Interviewer: The binder covers a patch of bacterial flavodoxin made mostly of loops, with threonines, exposed aromatic rings and acidic side chains. These are the sequences.

Target: MKGKLFFGTQTGTTEAVAEQIQKELADLVGECRNIYGVKKEELEDADFLVLGGSTWGDGELTDDFQDSLHILEAANLSGKTVALFALGDQYGYGYNFVSAMKIVYDTVKKCGARVIGSGVSRAGFDFEHSESLQDDAFLGLVLDEVNQPEMTEKRIKEWVSTVRQELAQADLTSVG

Starting binder, 68 residues: MRRRRRRLFKKILDFIKKNGYIDPDFRKMSVKERKKFVKKAVKKYKKENPDSTSDEELERIFLHTLAQ

Predicted starting complex, target first:
């Protein structure tokens, strides 16, 4: 399985988080890069993609991710698995807490990907609204480096455990 | 309103980058250390932008942006 992680960051905090995620998935994710400058072929070459960034301001992607969105939109991700992560600011910008993750989710679903690592509990967060909820759970890993940086390591480890389980279950989906 | 707010966010991001406020150790700072760091940056920003919004809102935007 060839795994790659692509991230967007405004000031480097998301990059540092992405490297922590890669470290916890080091056997699966051999590449961790800013999404800016990615080629469609690099996305399509992966079997497993981890994609993530922060929500900036009023529910927007970071500049680098926004500038690269058209490349992601053009990729064929049929037969590929994607897991998502997001950084948000629940107290300062709780009306759009991690809402940019929904943009990425919708994009990769249109590209034909299977999304794993969803169903992440909203427990422990205090926010008003997020576009990134489905059935009252987040579409991916949610982190808050502004208000709860001490929770990041635990949240990553728990989420990675879930992602690994879902990857293993995909190998067992055939009857027999 | 959304356009005006995005312009302020972008202006603050550009200021942070131009004046060297991106610190690789920012994540390791305590809440108290971050608050001091941000207050210093906002003080400089207001000297250059005296008609900007309140200190409290600037501090929120700076802290938010630095955690991106």
């Amino acid at each position: 399985m060839k795994g790659k992680l692509f991230f967007g960051t405004q000031t480097g905090t998301t990059e540092a988080v992405a490297e922590q995620i890669q470290k916890e998935l080091a056997d699966l994710v051999g590449e961790c890069r800013n999404i800016y400058g990615v080629k469609k072929e690099e996305l399509e070459d992966a079997d497993f993609l981890v994609l993530g960034g922060s929500t900036w301001g009023d529910g927007e992607l970071t500049d680098d991710f926004q500038d690269s969105l058209h490349i992601l939109e053009a990729a064929n991700l049929s037969g590929k698995t994607v897991a998502l992560f997001a950084l948000g600011d629940q107290y300062g910008y709780g009306y759009n807490f991690v809402s940019a993750m929904k943009i990425v989710y919708d994009t990769v679903k249109k590209c034909g990907a299977r999304v794993i690592g969803s169903g992440v509990s909203r427990a422990g967060f205090d926010f008003e609204h997020s576009e990134s909820l489905q059935d009252d759970a987040f579409l991916g890993l949610v982190l808050d480096e502004v208000n709860q940086p001490e929770m990041t390591e635990k949240r990553i480890k728990e989420w990675v455990s879930t992602v690994r389980q879902e990857l293993a279950q995909a190998d067992l989906t055939s009857v027999g | 309103m959304r356009r005006r707010r995005r312009r302020l966010f972008k202006k603050i991001l550009d200021f942070i980058k131009k004046n060297g406020y991106i610190d690789p150790d920012f994540r390791k700072m305590s809440v108290k250390e971050r608050k001091k760091f941000v207050k210093k940056a906002v003080k400089k920003y207001k000297k250059e932008n005296p008609d900007s919004t309140s200190d409290e809102e600037l501090e929120r935007i700076f802290l938010h942006t630095l955690a991106q």

How are the candidates judged?

Designer: Each is compared with the parent, the best design so far. All structures and outcomes are computed, and none is confirmed by experiment.

Interviewer: What do R27H, in a binder loop, and R34I, in its second helix, do together?

Designer: They are expected to hurt. Binder R27 touches target T13 and A16, hydrogen-bonds to Q20 and forms a salt bridge with E145; histidine keeps only A16. Isoleucine loses R34's hydrogen bond to the E145 backbone. Either substitution could be responsible, and neither is kept.

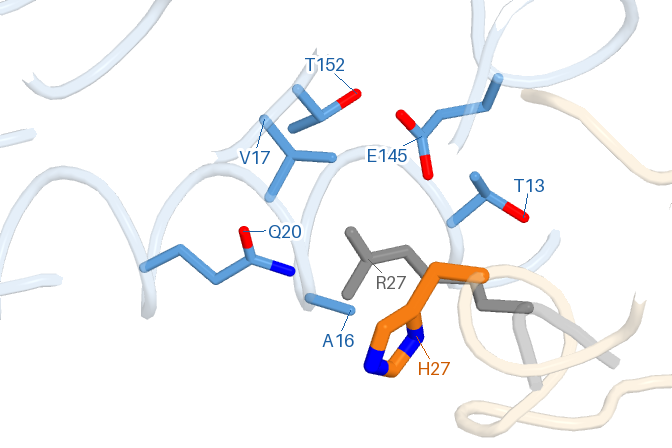
Binder R27H near target T13, A16, Q20 and E145, with the old side chain gray, the new one orange and target residues blue. These views use one predicted model apiece and draw its polar contacts as dashes; a bond that most other predictions lack is treated as absent in the text.

Interviewer: What about I16L, in the first helix, with R27V?

Designer: Predicted binding is essentially unchanged, so the parent stays. Binder I16 only grazes target T11, and leucine has no lasting contact. V27 keeps only A16, while binder R34 gains a salt bridge to E145. R27's polar contacts therefore seem dispensable.

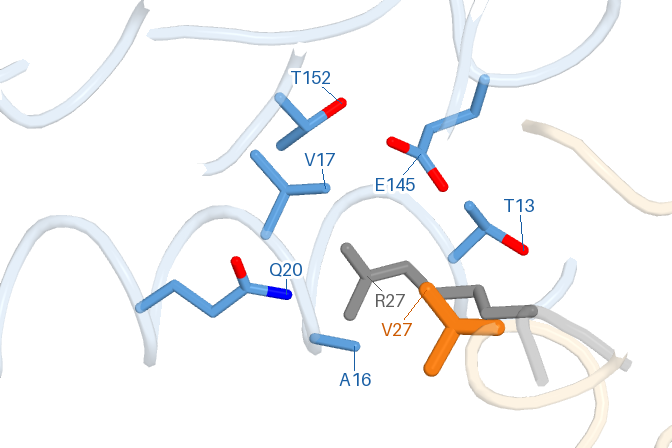
Binder R27V near target T13, A16, Q20 and E145.

Interviewer: And L63Q with L66N, in the third helix?

Designer: Predicted binding is far weaker, and both are dropped. Binder Q63 still touches target V146, and N66 retains the backbone hydrogen bonds to T11 and T13, so the contacts don't explain it. Replacing leucines with polar residues may destabilize this helix.

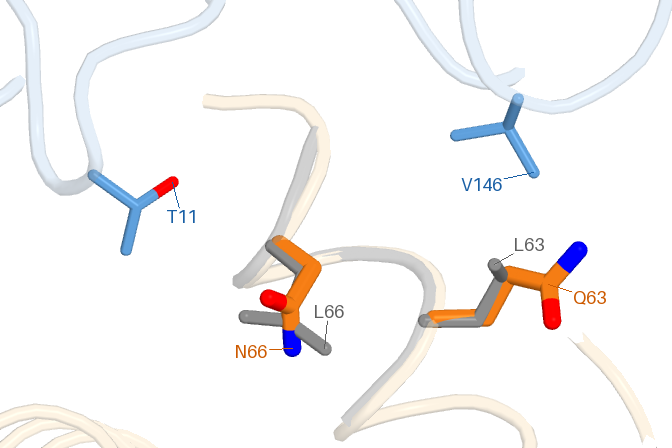
Binder L63Q and L66N near target T11 and V146.

Interviewer: How does H64Y, in that same helix, fare?

Designer: It is expected to help, and becomes the parent. Tyrosine gives up histidine's hydrogen bond to target D89 but keeps the one to the G57 backbone, adds another to the T55 backbone, and lies against W56 as well as D89 and Y93. The longer ring may fill this aromatic site better in this parent.

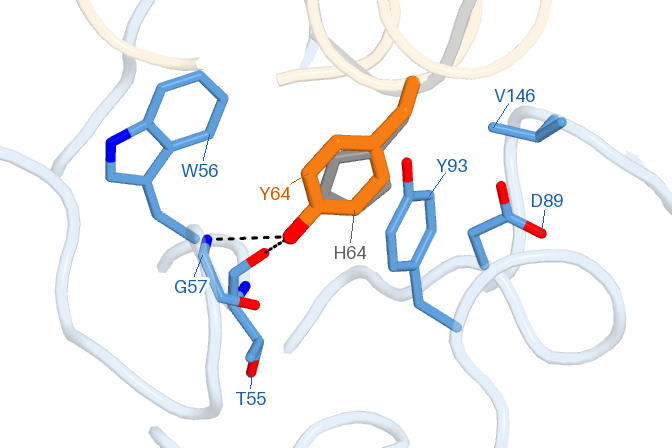
Binder H64Y among target T55, W56, G57, D89 and Y93.

Interviewer: What if F9R, in the first helix, is combined with Y64H?

Designer: Predicted binding is improved, and both carry forward. Binder R9 lies along target W56, G57 and Y93 as phenylalanine does, and adds a salt bridge to D58. H64 regains its bond to D89. This candidate differs from the start only by F9R, which points to arginine, probably because it can both cover rings and pair with an acid.

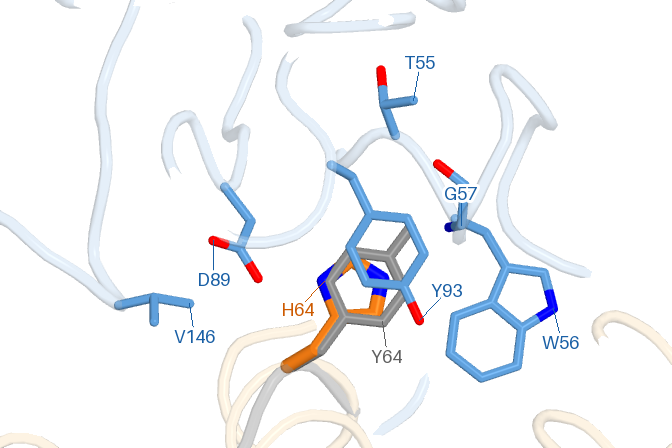
Binder Y64H among target T55, W56, G57, D89 and Y93.

Interviewer: What comes of K10R, in the first helix, with H64Y?

Designer: Predicted binding is about the same, and neither is adopted. Either basic residue at binder position 10 pairs with target D63. Y64 again trades the D89 hydrogen bond for one to T55.

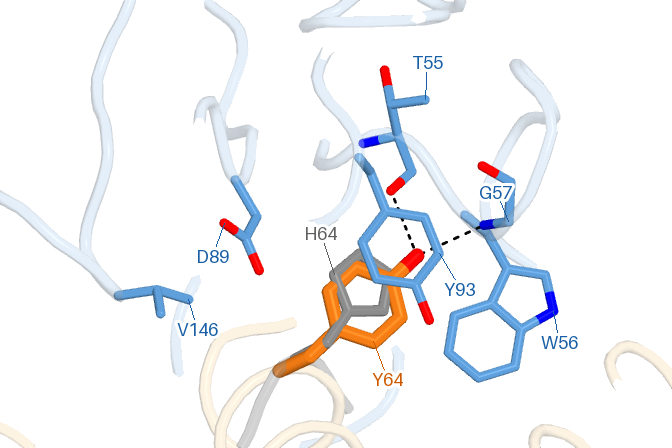
Binder H64Y beside target T55, W56, D89 and Y93.

Interviewer: And R27I with T65V, in the third helix?

Designer: The pair is predicted to boost binding, giving a new parent. Binder I27 rests against target A16 and E145, giving up arginine's polar bonds, while R34 picks up a salt bridge to E145. V65 keeps threonine's backbone bond to T11 and its contact with W56, whose ring may prefer a nonpolar neighbor. The credit can't be divided.

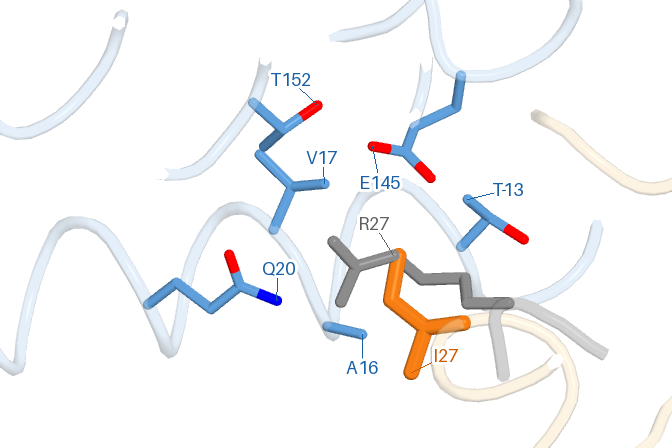
Binder R27I near target T13, A16, Q20 and E145.

Interviewer: What does A67V do, near the binder's C-terminus?

Designer: Predicted binding is reduced, so alanine stays. Valine keeps the contacts with target E145 and V146 and adds T13, but binder Q68 loses its bond to the T55 backbone and V31 leaves P149. The branched side chain may be too bulky here.

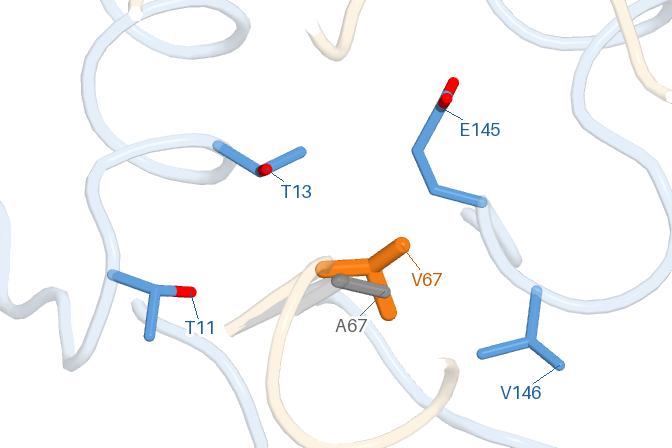
Binder A67V near target T11, T13, E145 and V146.

Interviewer: How about L13N, in the first helix?

Designer: That candidate is much less likely to bind, by the model, and is discarded. Binder L13 nestles against target Q10 and W56; asparagine keeps only W56, and binder R9 loses contact with Y93. A polar amide is probably a poor substitute for leucine's hydrophobic surface beside the tryptophan.

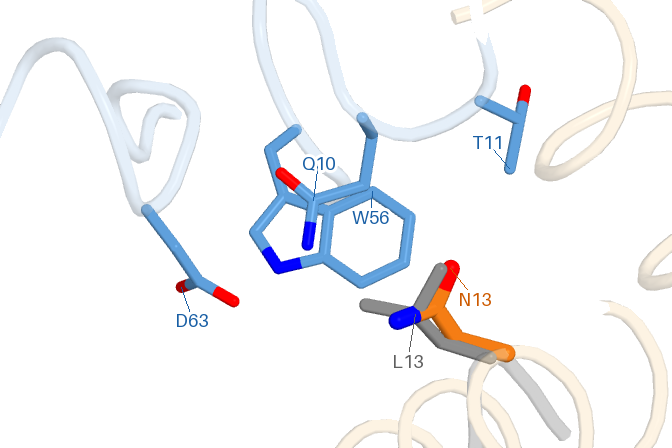
Binder L13N near target Q10, T11, W56 and D63.

Interviewer: What about K35Q, in the second helix, with H64Y?

Designer: Predicted binding hardly moves, and the parent stands. Neither residue at binder position 35 holds a contact with the target, and Y64 makes the same exchange of hydrogen bonds, D89 for T55.

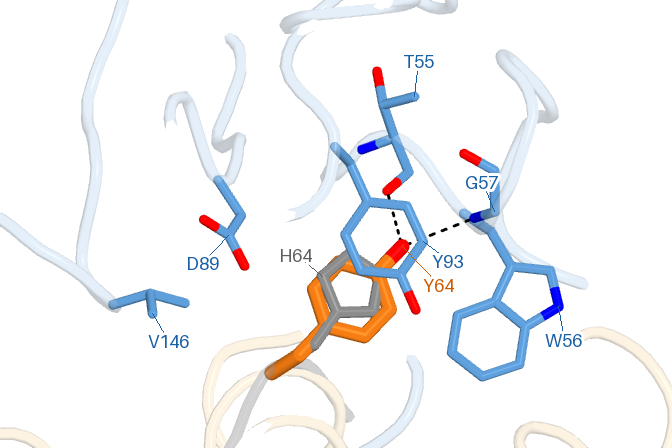
Binder H64Y near target T55, G57, D89 and Y93.

Interviewer: And R3E, near the N-terminus, with H64Y?

Designer: Predicted binding is roughly unchanged, so neither is kept. The charge reversal falls outside the interface. Binder Y64 reaches the target's T55 backbone, while the salt bridges from binder R6 to E60 and R9 to D58 disappear.

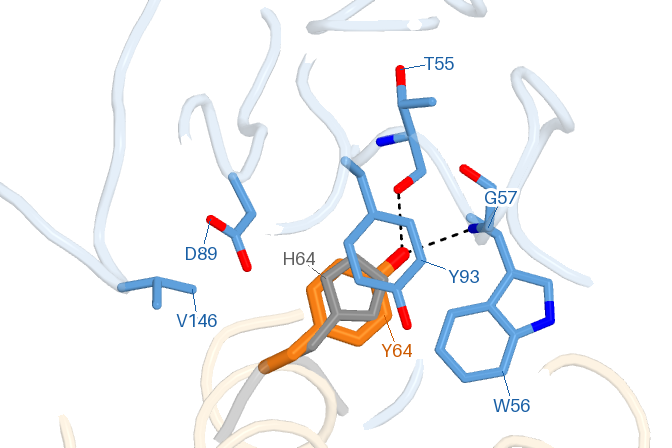
Binder H64Y with target T55, W56, G57 and D89.

Interviewer: What does H64Y do alone in this parent?

Designer: It leaves predicted binding about level, and histidine stays. Tyrosine bonds to the target's T55 backbone, but the D89 bond and those same salt bridges are lost. Its earlier advantage apparently depends on the rest of the binder.

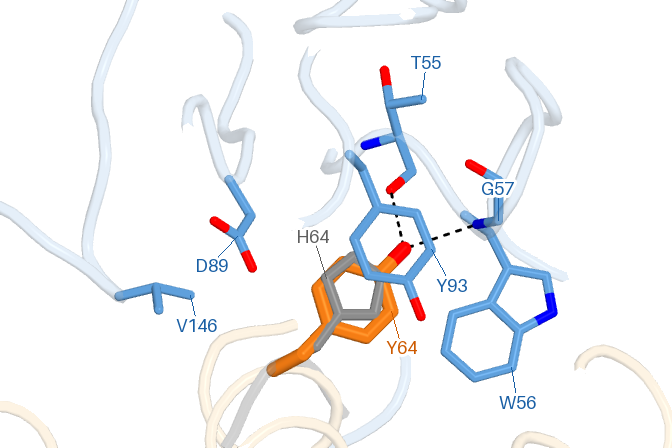
Binder H64Y among target T55, W56, D89, Y93 and V146.

Interviewer: And with A41L, in the second helix, added to H64Y?

Designer: Predicted binding is again similar, and the parent is retained. Neither alanine nor leucine at binder position 41 engages the target. Y64 bonds to the T55 backbone while binder Q68 lets go of it.

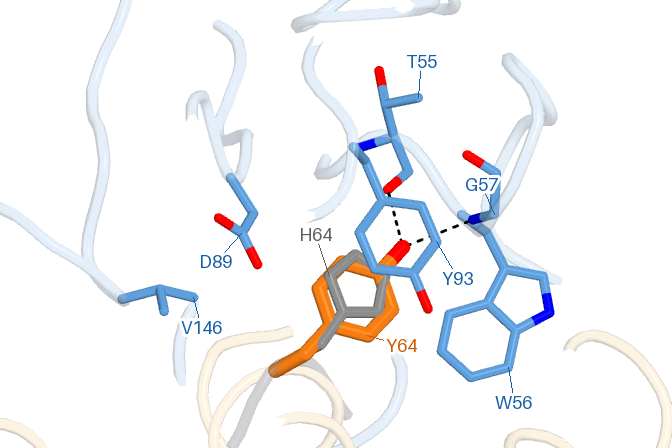
Binder H64Y near target T55, W56, G57 and Y93.

Interviewer: What happens with V31R, also in the second helix?

Designer: Predicted binding is effectively unchanged, so valine stays. Arginine keeps the contact with target P149 and adds a hydrogen bond to the N147 backbone and a salt bridge to E150. Such bonds at the rim may gain little over bonds to water.

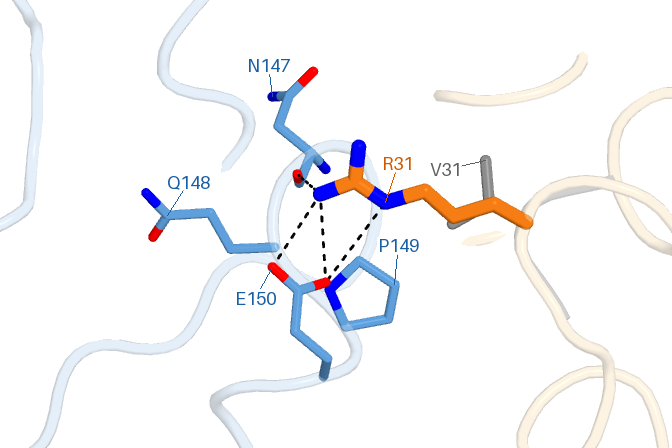
Binder V31R near target N147, P149 and E150.

Interviewer: And R9K together with R34E?

Designer: They are predicted to diminish binding sharply, and are dropped. Binder K9 still touches target W56 and Y93, but loses G57, the D58 salt bridge and the hydrogen bond to Y93. E34 loses R34's hold on E145 and P149, plausibly repelled by the acidic surface. Either substitution, or both, could explain the fall.

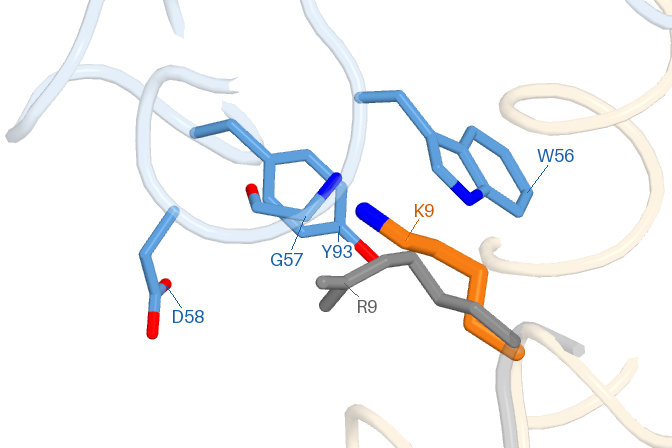
Binder R9K near target W56, G57, D58 and Y93.

Interviewer: Which design comes out best overall?

Designer: The one carrying F9R, R27I and T65V. Its predicted binding is far stronger than the starting binder's, and its modelled interface is confident.

Final binder: MRRRRRRLRKKILDFIKKNGYIDPDFIKMSVKERKKFVKKAVKKYKKENPDSTSDEELERIFLHVLAQ

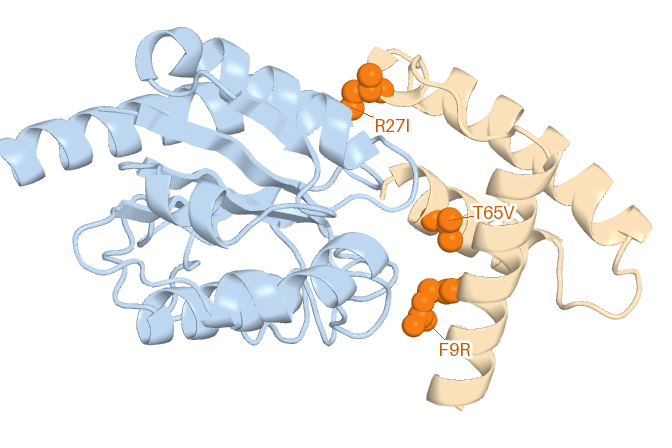
The final complex, with the target pale blue, the binder pale orange and side chains that differ from the start as orange spheres.

Interviewer: What does this target want from a binder?

Designer: The predictions favor covering target W56 with binder L13 and R9, the arginine also reaching Y93 and D58. Binder residues 65 to 68 offer backbone hydrogen bonds to the target's threonine-rich stretch from T9 to T14, with Q68 also bonding to S54 and T55. Position 64 accepts histidine or tyrosine, and 67 is better as alanine than valine. Basic residues at binder positions 6, 10 and 34 meet target E60, D63 and E145, and nonpolar I27 and V65 are favored as a pair.

The predictions argue against asparagine at 13, polar residues at 63 and 66 together, and lysine at 9 combined with an acid at 34. Extra polar contacts from position 31 bring no expected gain.